Designing an antibody against a bacterial nuclease

The target is a bacterial nuclease with this sequence: MREKQIEQKLVKEIKKLNGLCLKLTCPGFAGMPDRLILLPTGRIGFVEVKRKGEKPRPIQITRHKLLKSLGFKVYVLDDEKQIKEVIRNILGGDA

The starting antibody Fv, numbered sequentially along each chain, is: VH: QVQLQESGPGLVKPSETLSLTCTVSGFSVSEADWHWVRQAPGKGLEWLGVINISLNTNYNTPFTSRLTISVDTSKNQFSLKLSSVTAADTAVYYCARDGLFSLDHWGQGTLVTVSS VL: EIVLTQSPDFQSVTPKEKVTITCRASQSVYFPLHWYQQKPDQSPKLLIKHADTLVSGIPSRFSGSGSGTDFTLTINSLEAEDAATYYCQQYLRYPVTFGQGTKLEIK

In silico complex, binder last:
Amino acid sequence: MREKQIEQKLVKEIKKLNGLCLKLTCPGFAGMPDRLILLPTGRIGFVEVKRKGEKPRPIQITRHKLLKSLGFKVYVLDDEKQIKEVIRNILGGDA
Amino acid sequence: QVQLQESGPGLVKPSETLSLTCTVSGFSVSEADWHWVRQAPGKGLEWLGVINISLNTNYNTPFTSRLTISVDTSKNQFSLKLSSVTAADTAVYYCARDGLFSLDHWGQGTLVTVSS
Amino acid sequence: EIVLTQSPDFQSVTPKEKVTITCRASQSVYFPLHWYQQKPDQSPKLLIKHADTLVSGIPSRFSGSGSGTDFTLTINSLEAEDAATYYCQQYLRYPVTFGQGTKLEIK
Repeated sequence: MREKQIEQKLVKEIKKLNGLCLKLTCPGFAGMPDRLILLPTGRIGFVEVKRKGEKPRPIQITRHKLLKSLGFKVYVLDDEKQIKEVIRNILGGDA
Repeated sequence: QVQLQESGPGLVKPSETLSLTCTVSGFSVSEADWHWVRQAPGKGLEWLGVINISLNTNYNTPFTSRLTISVDTSKNQFSLKLSSVTAADTAVYYCARDGLFSLDHWGQGTLVTVSS
Repeated sequence: EIVLTQSPDFQSVTPKEKVTITCRASQSVYFPLHWYQQKPDQSPKLLIKHADTLVSGIPSRFSGSGSGTDFTLTINSLEAEDAATYYCQQYLRYPVTFGQGTKLEIK
């Protein structure tokens, strides 16, 4: 599965829930996740999309740790079969 | 048009295993998550469990030791096995498709009676 | 486990009246909260998904509202065919749970 195909599926699934899946770009702050997920009612999460079996780069791991330390949810997505569970977790399903 | 149909024995003896199959048509069983739900006569709906597209399962707490949900992709079916049944397991059993956190398609239901 | 408590358990109503059924969750469920209709001797049917989204093919007299812990199903002008039992259901956390049901009868 190519990274772009997984990302496109994520965008479609978030749209079905009346959410936004925004491409995140942070000039001067490398390694931020690819996507910012906004869901009703005020739920947010970060998603890094990778090819099947690919790991985040070291700078990305550092940013993920930083975001988590600030209390935000961060997920690595490398299989479209994970999308539904990632969404449920952003909504608070694993608390 | 997605359709689900439960099948299996309508009568099961106490202590034996209740075994049901849901046949899916108009949709691939490998492309969604699938649920079993039951309803005792005159009672409400009770969720039993789900099998996801990665074949991982989640079962309702009272059933974790007795329940198995599985998929047979070659027959486009998924199944329920509930071991060590008692009269309390008498119910109508429904299969259902997961439509992004809702149960959007249901089978017609099949009554299973547990009796000597 | 998230417990869903519906109110009322039973209601006898006159055709054309507005009917309101409530579902209260023991913890916040946000919007993975759904409503089902079950007529006698039939399978449940999904009416409202994600708290407020009407399912295709369901009459517009049905609507859903709410978020967090308090949710409402409304039937704006009850018809005789609406006599049924109604269930709310959450899918935020496992186990998936249903409310105890609300039975509507026609006077």

All structures and effects of edits described here are computed predictions, not measurements.

The first candidate is VH D98->E in CDR-H3, where the aspartate forms a salt bridge with target K84. The predicted effect on binding is neutral, so the starting design remains the incumbent, the best so far and the base for the next edit. Glutamate keeps the bridge and also rests against the lysine, suggesting that either length of acid fits.

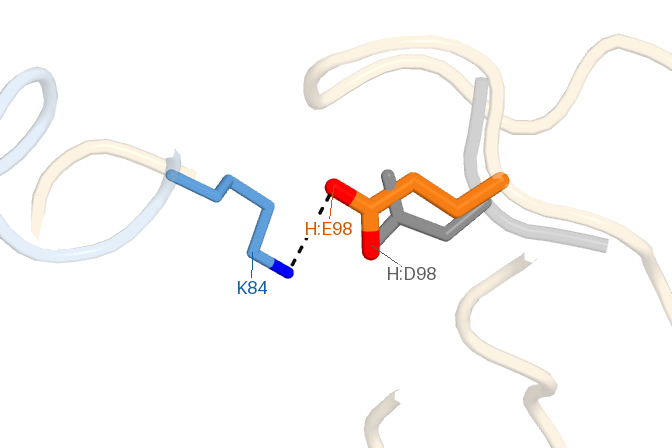
VH D98->E beside target K84, with the old side chain gray, the new one orange and the target residue blue. The close-ups each come from a single predicted structure, whose polar contacts are dashed; some don't hold up in repeat predictions, and the text doesn't count them.

VL Y30->E replaces a CDR-L1 tyrosine that lies against R43, on a target strand. Modelling suggests better binding, and this candidate becomes the incumbent. Glutamate still lies along target R43, but now forms a salt bridge with it and a hydrogen bond to target T41. An acid probably suits this spot because it complements the arginine's positive charge.

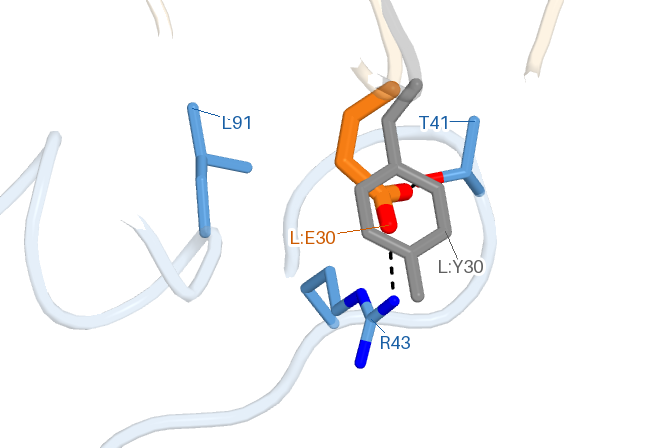
VL Y30->E with target T41, R43 and L91.

VH L100->Q changes a CDR-H3 leucine that rests on K16 and L17 of a target helix. With it in place, predicted binding is far weaker than the incumbent's, and leucine stays. No reliable bound arrangement emerges, so there are no new contacts to inspect. A polar amide plausibly makes a poor partner for this nonpolar patch.

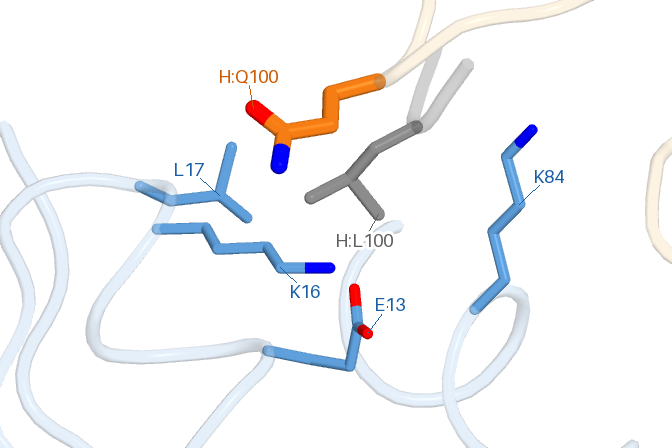
VH L100->Q with target E13, K16, L17 and K84.

Next, VH L100->F is examined, at the same leucine against target K16 and L17. Computed binding is greatly diminished, and the edit is dropped. The ring touches target E13, L17 and K84 but leaves K16, while VL H50 loses contact with target L17. Together with the glutamine result, this suggests that the site needs leucine's shape as well as its nonpolar character.

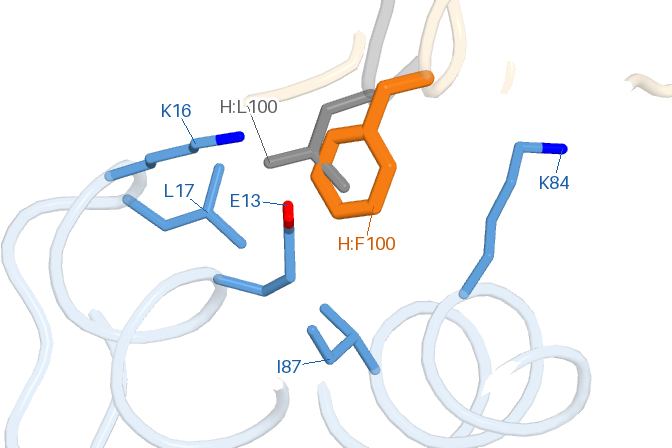
VH L100->F with target E13, K16, L17, K84 and I87.

VL P32->I alters a CDR-L1 proline touching target L91. The complex is expected to form more readily, so the edit joins VL E30 in the incumbent. Isoleucine touches the same leucine, and VL E30 now also fits against target T41. Removing proline's backbone constraint may let the loop settle better, though the contacts change little.

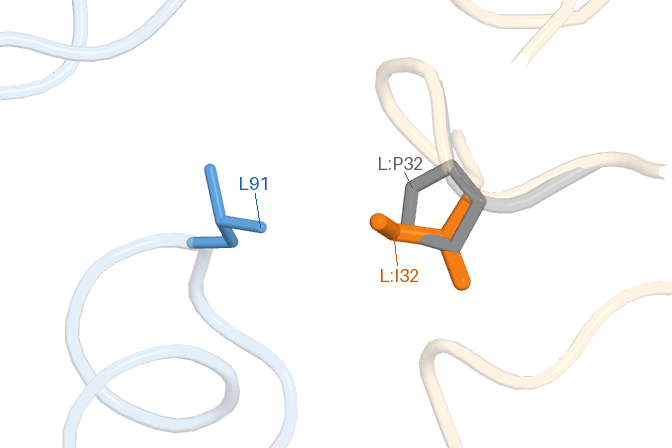
VL P32->I beside target L91.

VH D33->N changes a CDR-H1 aspartate that is salt-bridged to target K84. The predicted outlook for binding is strongly negative, and aspartate is retained. The antibody can no longer be placed on the target with confidence. Asparagine has nearly the same shape as aspartate but no charge, so the charge is probably what matters.

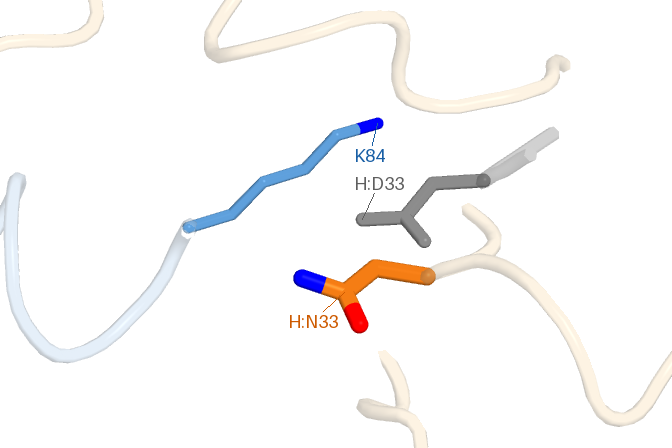
VH D33->N beside target K84.

VL L92->Q edits CDR-L3, where leucine contacts target L91 and G93 and makes a backbone hydrogen bond to target R88. The calculation suggests much poorer binding, so the incumbent stands. Glutamine still touches target G93 and hydrogen-bonds to the backbone of target L91, but loses the packing there and the R88 bond. VL E30 also stops resting on target T41, and VL R93 loses its bond to the backbone of target A95. The new polar contact apparently cannot replace leucine's fit.

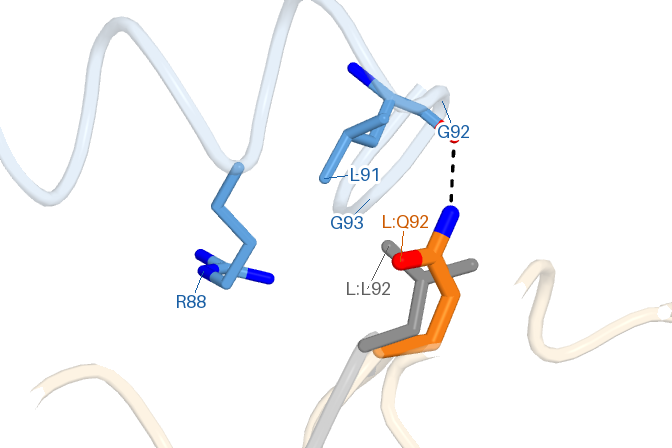
VL L92->Q with target R88, L91, G92 and G93.

VH S54->T adds a methyl group to a CDR-H2 serine that only grazes target K81. With threonine in place, predicted binding is about the same as the incumbent's, and serine stays. Threonine makes fuller contact with the lysine, but such a peripheral touch seems to be worth little.

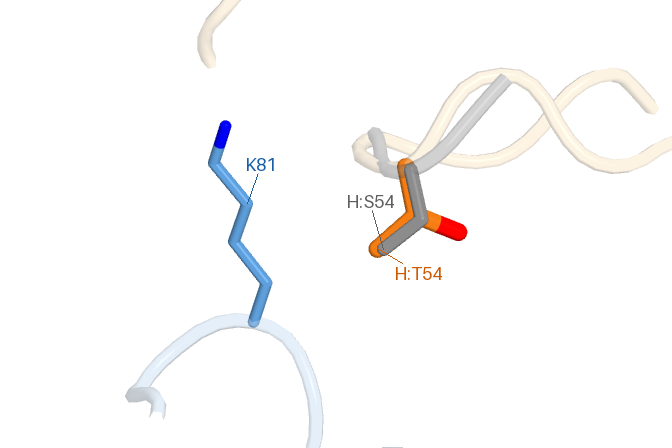
VH S54->T beside target K81.

VL L92->H returns to the leucine that touches target L91 and G93 and bonds through its backbone to target R88. Modelled binding is sharply diminished, and the edit is set aside. Histidine keeps these contacts and adds target G92, while VL E30 no longer nestles against target T41. The contacts do not explain so large a loss, though a flat, polar ring may fit less well than leucine.

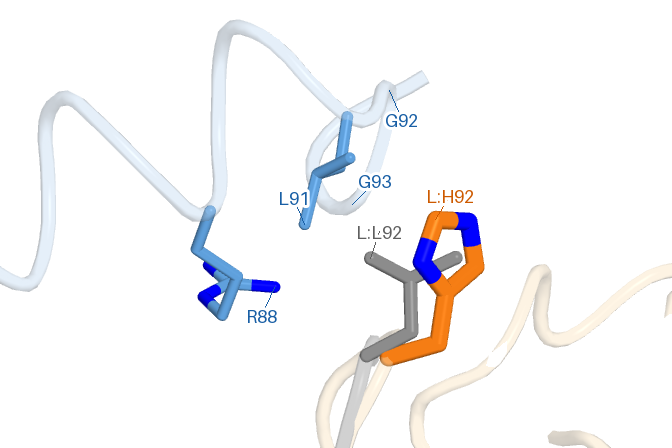
VL L92->H with target R88, L91, G92 and G93.

VL R93->L replaces a CDR-L3 arginine that lies against G93 and A95 in the target's tail and hydrogen-bonds to the A95 backbone. The complex is predicted to form less readily, so arginine remains. Leucine reaches only target G93, and VL E30 loses its packing against target T41. Letting go of the tail's end is a plausible cause, since leucine's side chain cannot donate a hydrogen bond.

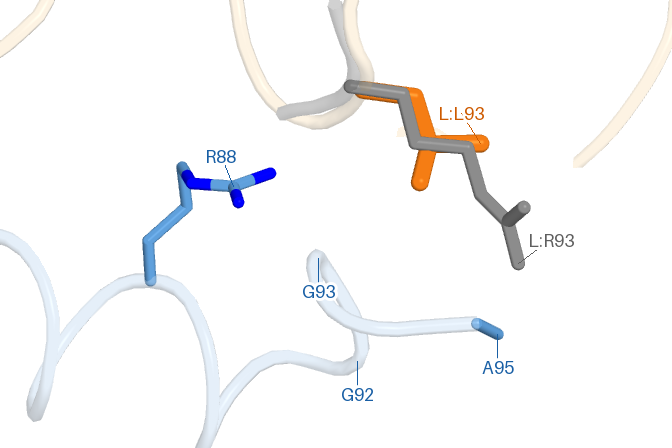
VL R93->L with target R88, G92, G93 and A95.

VL F31->R changes a CDR-L1 phenylalanine set among target L17, P40 and L91. The computed binding outlook is negative, and the incumbent is unchanged. Arginine holds only target P40. VL E30 also loses its packing against target T41, and VL R93 its hold on target A95. A flexible, charged side chain probably covers this hydrophobic patch less well than the ring.

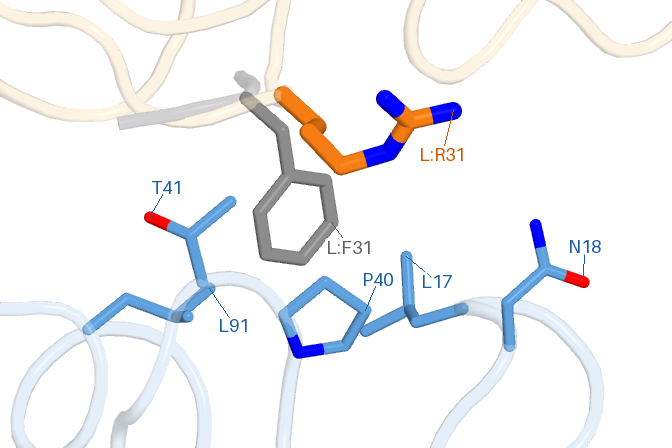
VL F31->R with target L17, N18, P40, T41 and L91.

VL R93->K revisits the arginine that touches target G93 and A95 and bonds to the latter's backbone. Modelling suggests essentially unchanged binding, so the edit is not carried forward. Lysine keeps the G93 contact and the hydrogen bond, which may explain why it fares better than leucine. VL E30 again loses its packing against target T41, so that contact alone seems not to be decisive.

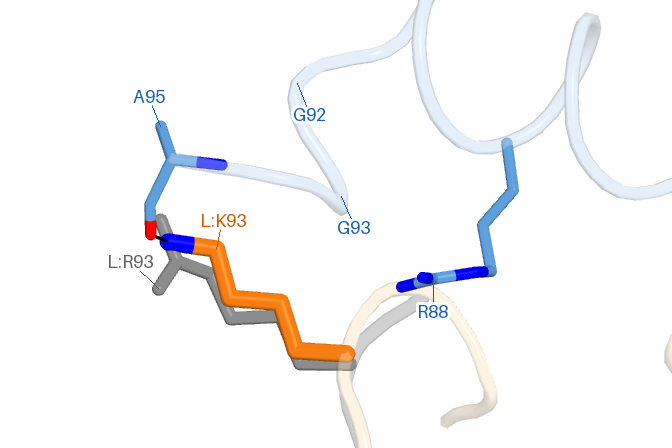
VL R93->K with target R88, G92, G93 and A95.

VL Y91->N replaces a CDR-L3 tyrosine that leans on target K84 and hydrogen-bonds to it. With asparagine in place, predicted binding is stronger, and this candidate becomes the incumbent. The residue leaves the lysine and makes a backbone hydrogen bond to target R88, which also gains a bond from VL Y94. The smaller side chain may let the loop engage that arginine better, outweighing a newly close approach between the negative charges of VH D33 and target E85.

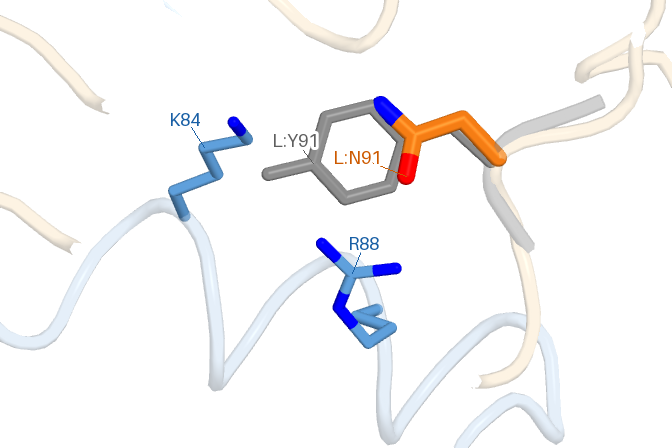
VL Y91->N with target K84 and R88.

VH I53->E is examined in CDR-H2, where isoleucine rests against target K81. Predicted binding is largely unaffected, and isoleucine is kept. Glutamate touches the same lysine without forming a salt bridge, a reminder that neighbouring opposite charges need not pair. New hydrogen bonds from the VH G99 backbone to target K84 and from VL N91 to target R88 bring no evident net gain.

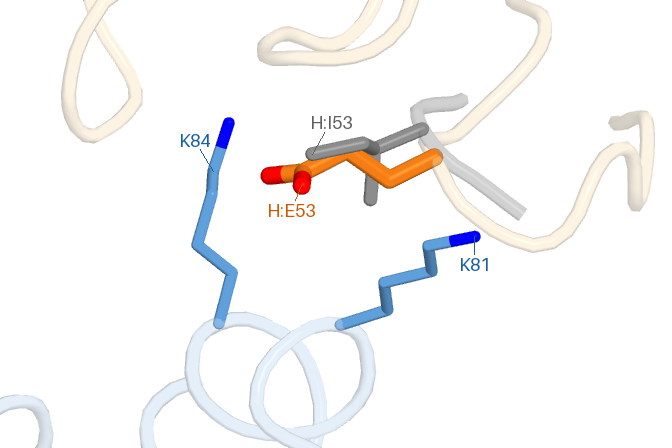
VH I53->E with target K81 and K84.

VL L92->T shortens the leucine that contacts target L91 and G93 and bonds through its backbone to target R88. The complex is expected to form less readily, so leucine stays. Threonine preserves the backbone bond but loses the packing. That loss probably dominates, even though VL N91 gains a hydrogen bond to target R88 and VH D33 is no longer close to target E85.

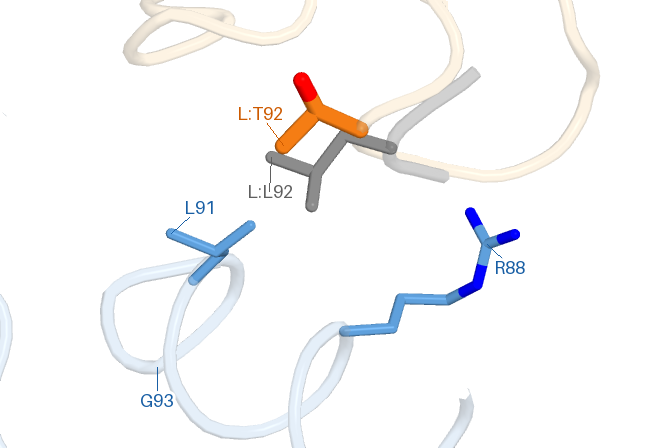
VL L92->T with target R88, L91 and G93.

VH F101->D changes a CDR-H3 phenylalanine lying across K84, I87 and R88 on a target helix. The predicted binding outlook is very unfavorable, and the edit is dropped. The modelled complex is too uncertain to read contacts from. Despite the positive charges nearby, this site probably needs a broad nonpolar surface against the target's isoleucine and the carbon stems of its lysine and arginine.

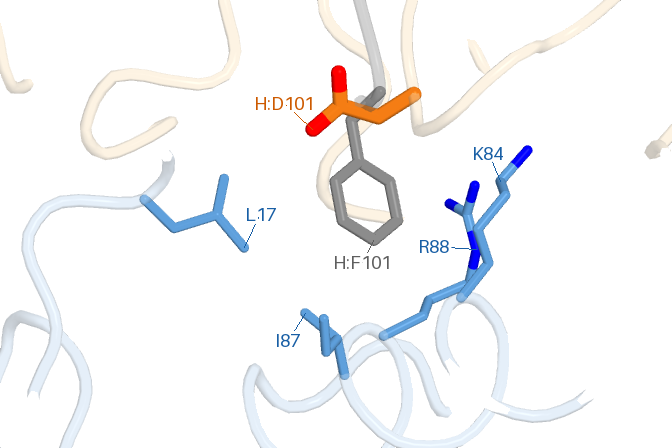
VH F101->D with target L17, K84, I87 and R88.

VL R93->I replaces an arginine that, in the present incumbent, touches target G93 and hydrogen-bonds to the backbone of target G92. The calculation suggests about the same binding, and arginine stays. Isoleucine only brushes target R88, G92 and G93, while VL L92 gains packing against target R88. The contrast with the earlier leucine edit may reflect that compensation, or the fact that this incumbent has no bond to target A95 to lose.

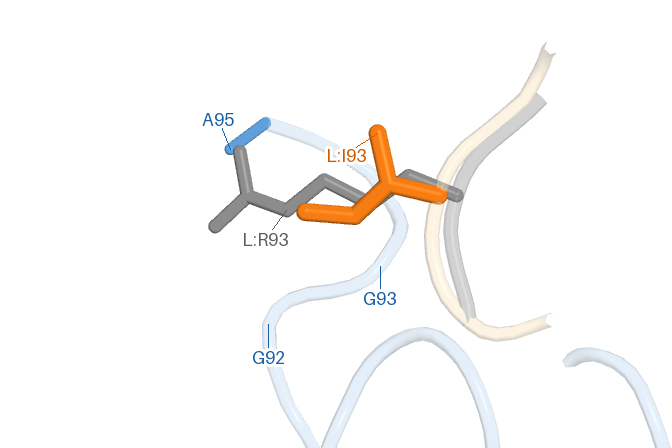
VL R93->I with target G92, G93 and A95.

VL Y94->H alters a CDR-L3 tyrosine that lies against target R88 and hydrogen-bonds to it. With histidine in place, predicted binding roughly matches the incumbent's, so tyrosine is retained. Histidine turns instead to target D94, with packing and hydrogen bonding that also involves the backbone. One partner appears to substitute for the other.

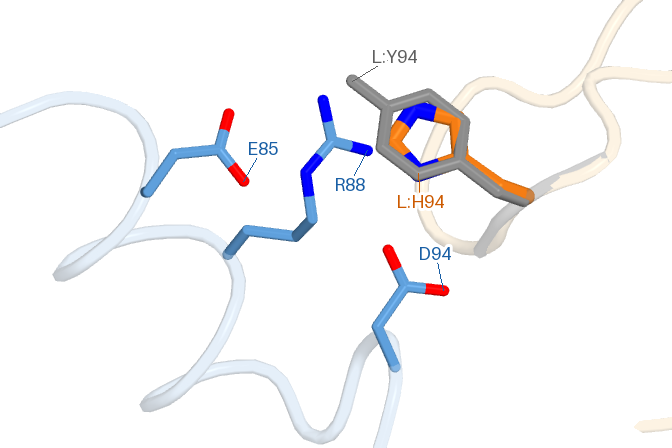
VL Y94->H with target E85, R88 and D94.

The best design overall carries VL Y30->E + VL P32->I + VL Y91->N. Its interface is confidently modelled, and it is predicted to bind far better than the start.

Its sequence is: VH: QVQLQESGPGLVKPSETLSLTCTVSGFSVSEADWHWVRQAPGKGLEWLGVINISLNTNYNTPFTSRLTISVDTSKNQFSLKLSSVTAADTAVYYCARDGLFSLDHWGQGTLVTVSS VL: EIVLTQSPDFQSVTPKEKVTITCRASQSVEFILHWYQQKPDQSPKLLIKHADTLVSGIPSRFSGSGSGTDFTLTINSLEAEDAATYYCQQNLRYPVTFGQGTKLEIK

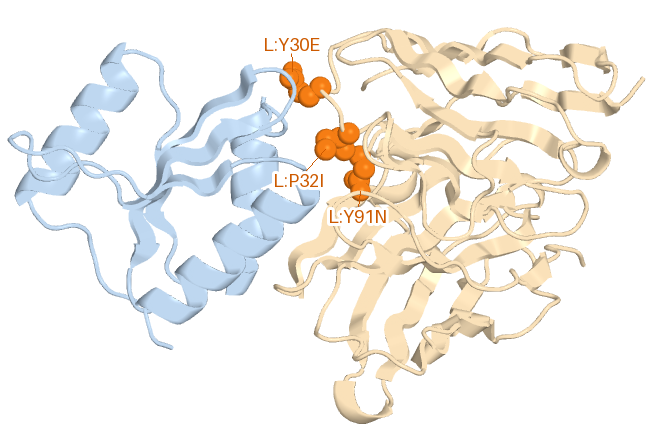
The whole final complex, with the target pale blue, the binder pale orange and the side chains that differ from the start as orange spheres.

The predictions favor a binder that combines well-fitted hydrophobic side chains with precisely placed acids. VH F101 covers target K84, I87 and R88, VH L100 meets target K16 and L17, VL F31 spans target L17, P40 and L91, and VL L92 rests on target L91 and G93. The preferred residues are phenylalanine and leucine as they stand, with isoleucine favored over proline at VL 32. The acids belong at VH 33 and VH 98, facing target K84, and at VL 30, facing target R43. Either aspartate or glutamate serves at VH 98. At VL 91, asparagine is favored over tyrosine, probably because it helps CDR-L3 bond to target R88.

The predictions disfavor polar or charged replacements at VH 100, VH 101, VL 31 and VL 92, a bulky ring at VH 100, and removal of the charge at VH 33. VH 53, VH 54 and VL 94 tolerate the edits tried without a predicted gain. VL 93 depends on context, seeming to need a long hydrogen-bond donor when it reaches target A95 but accepting isoleucine once VL N91 is present.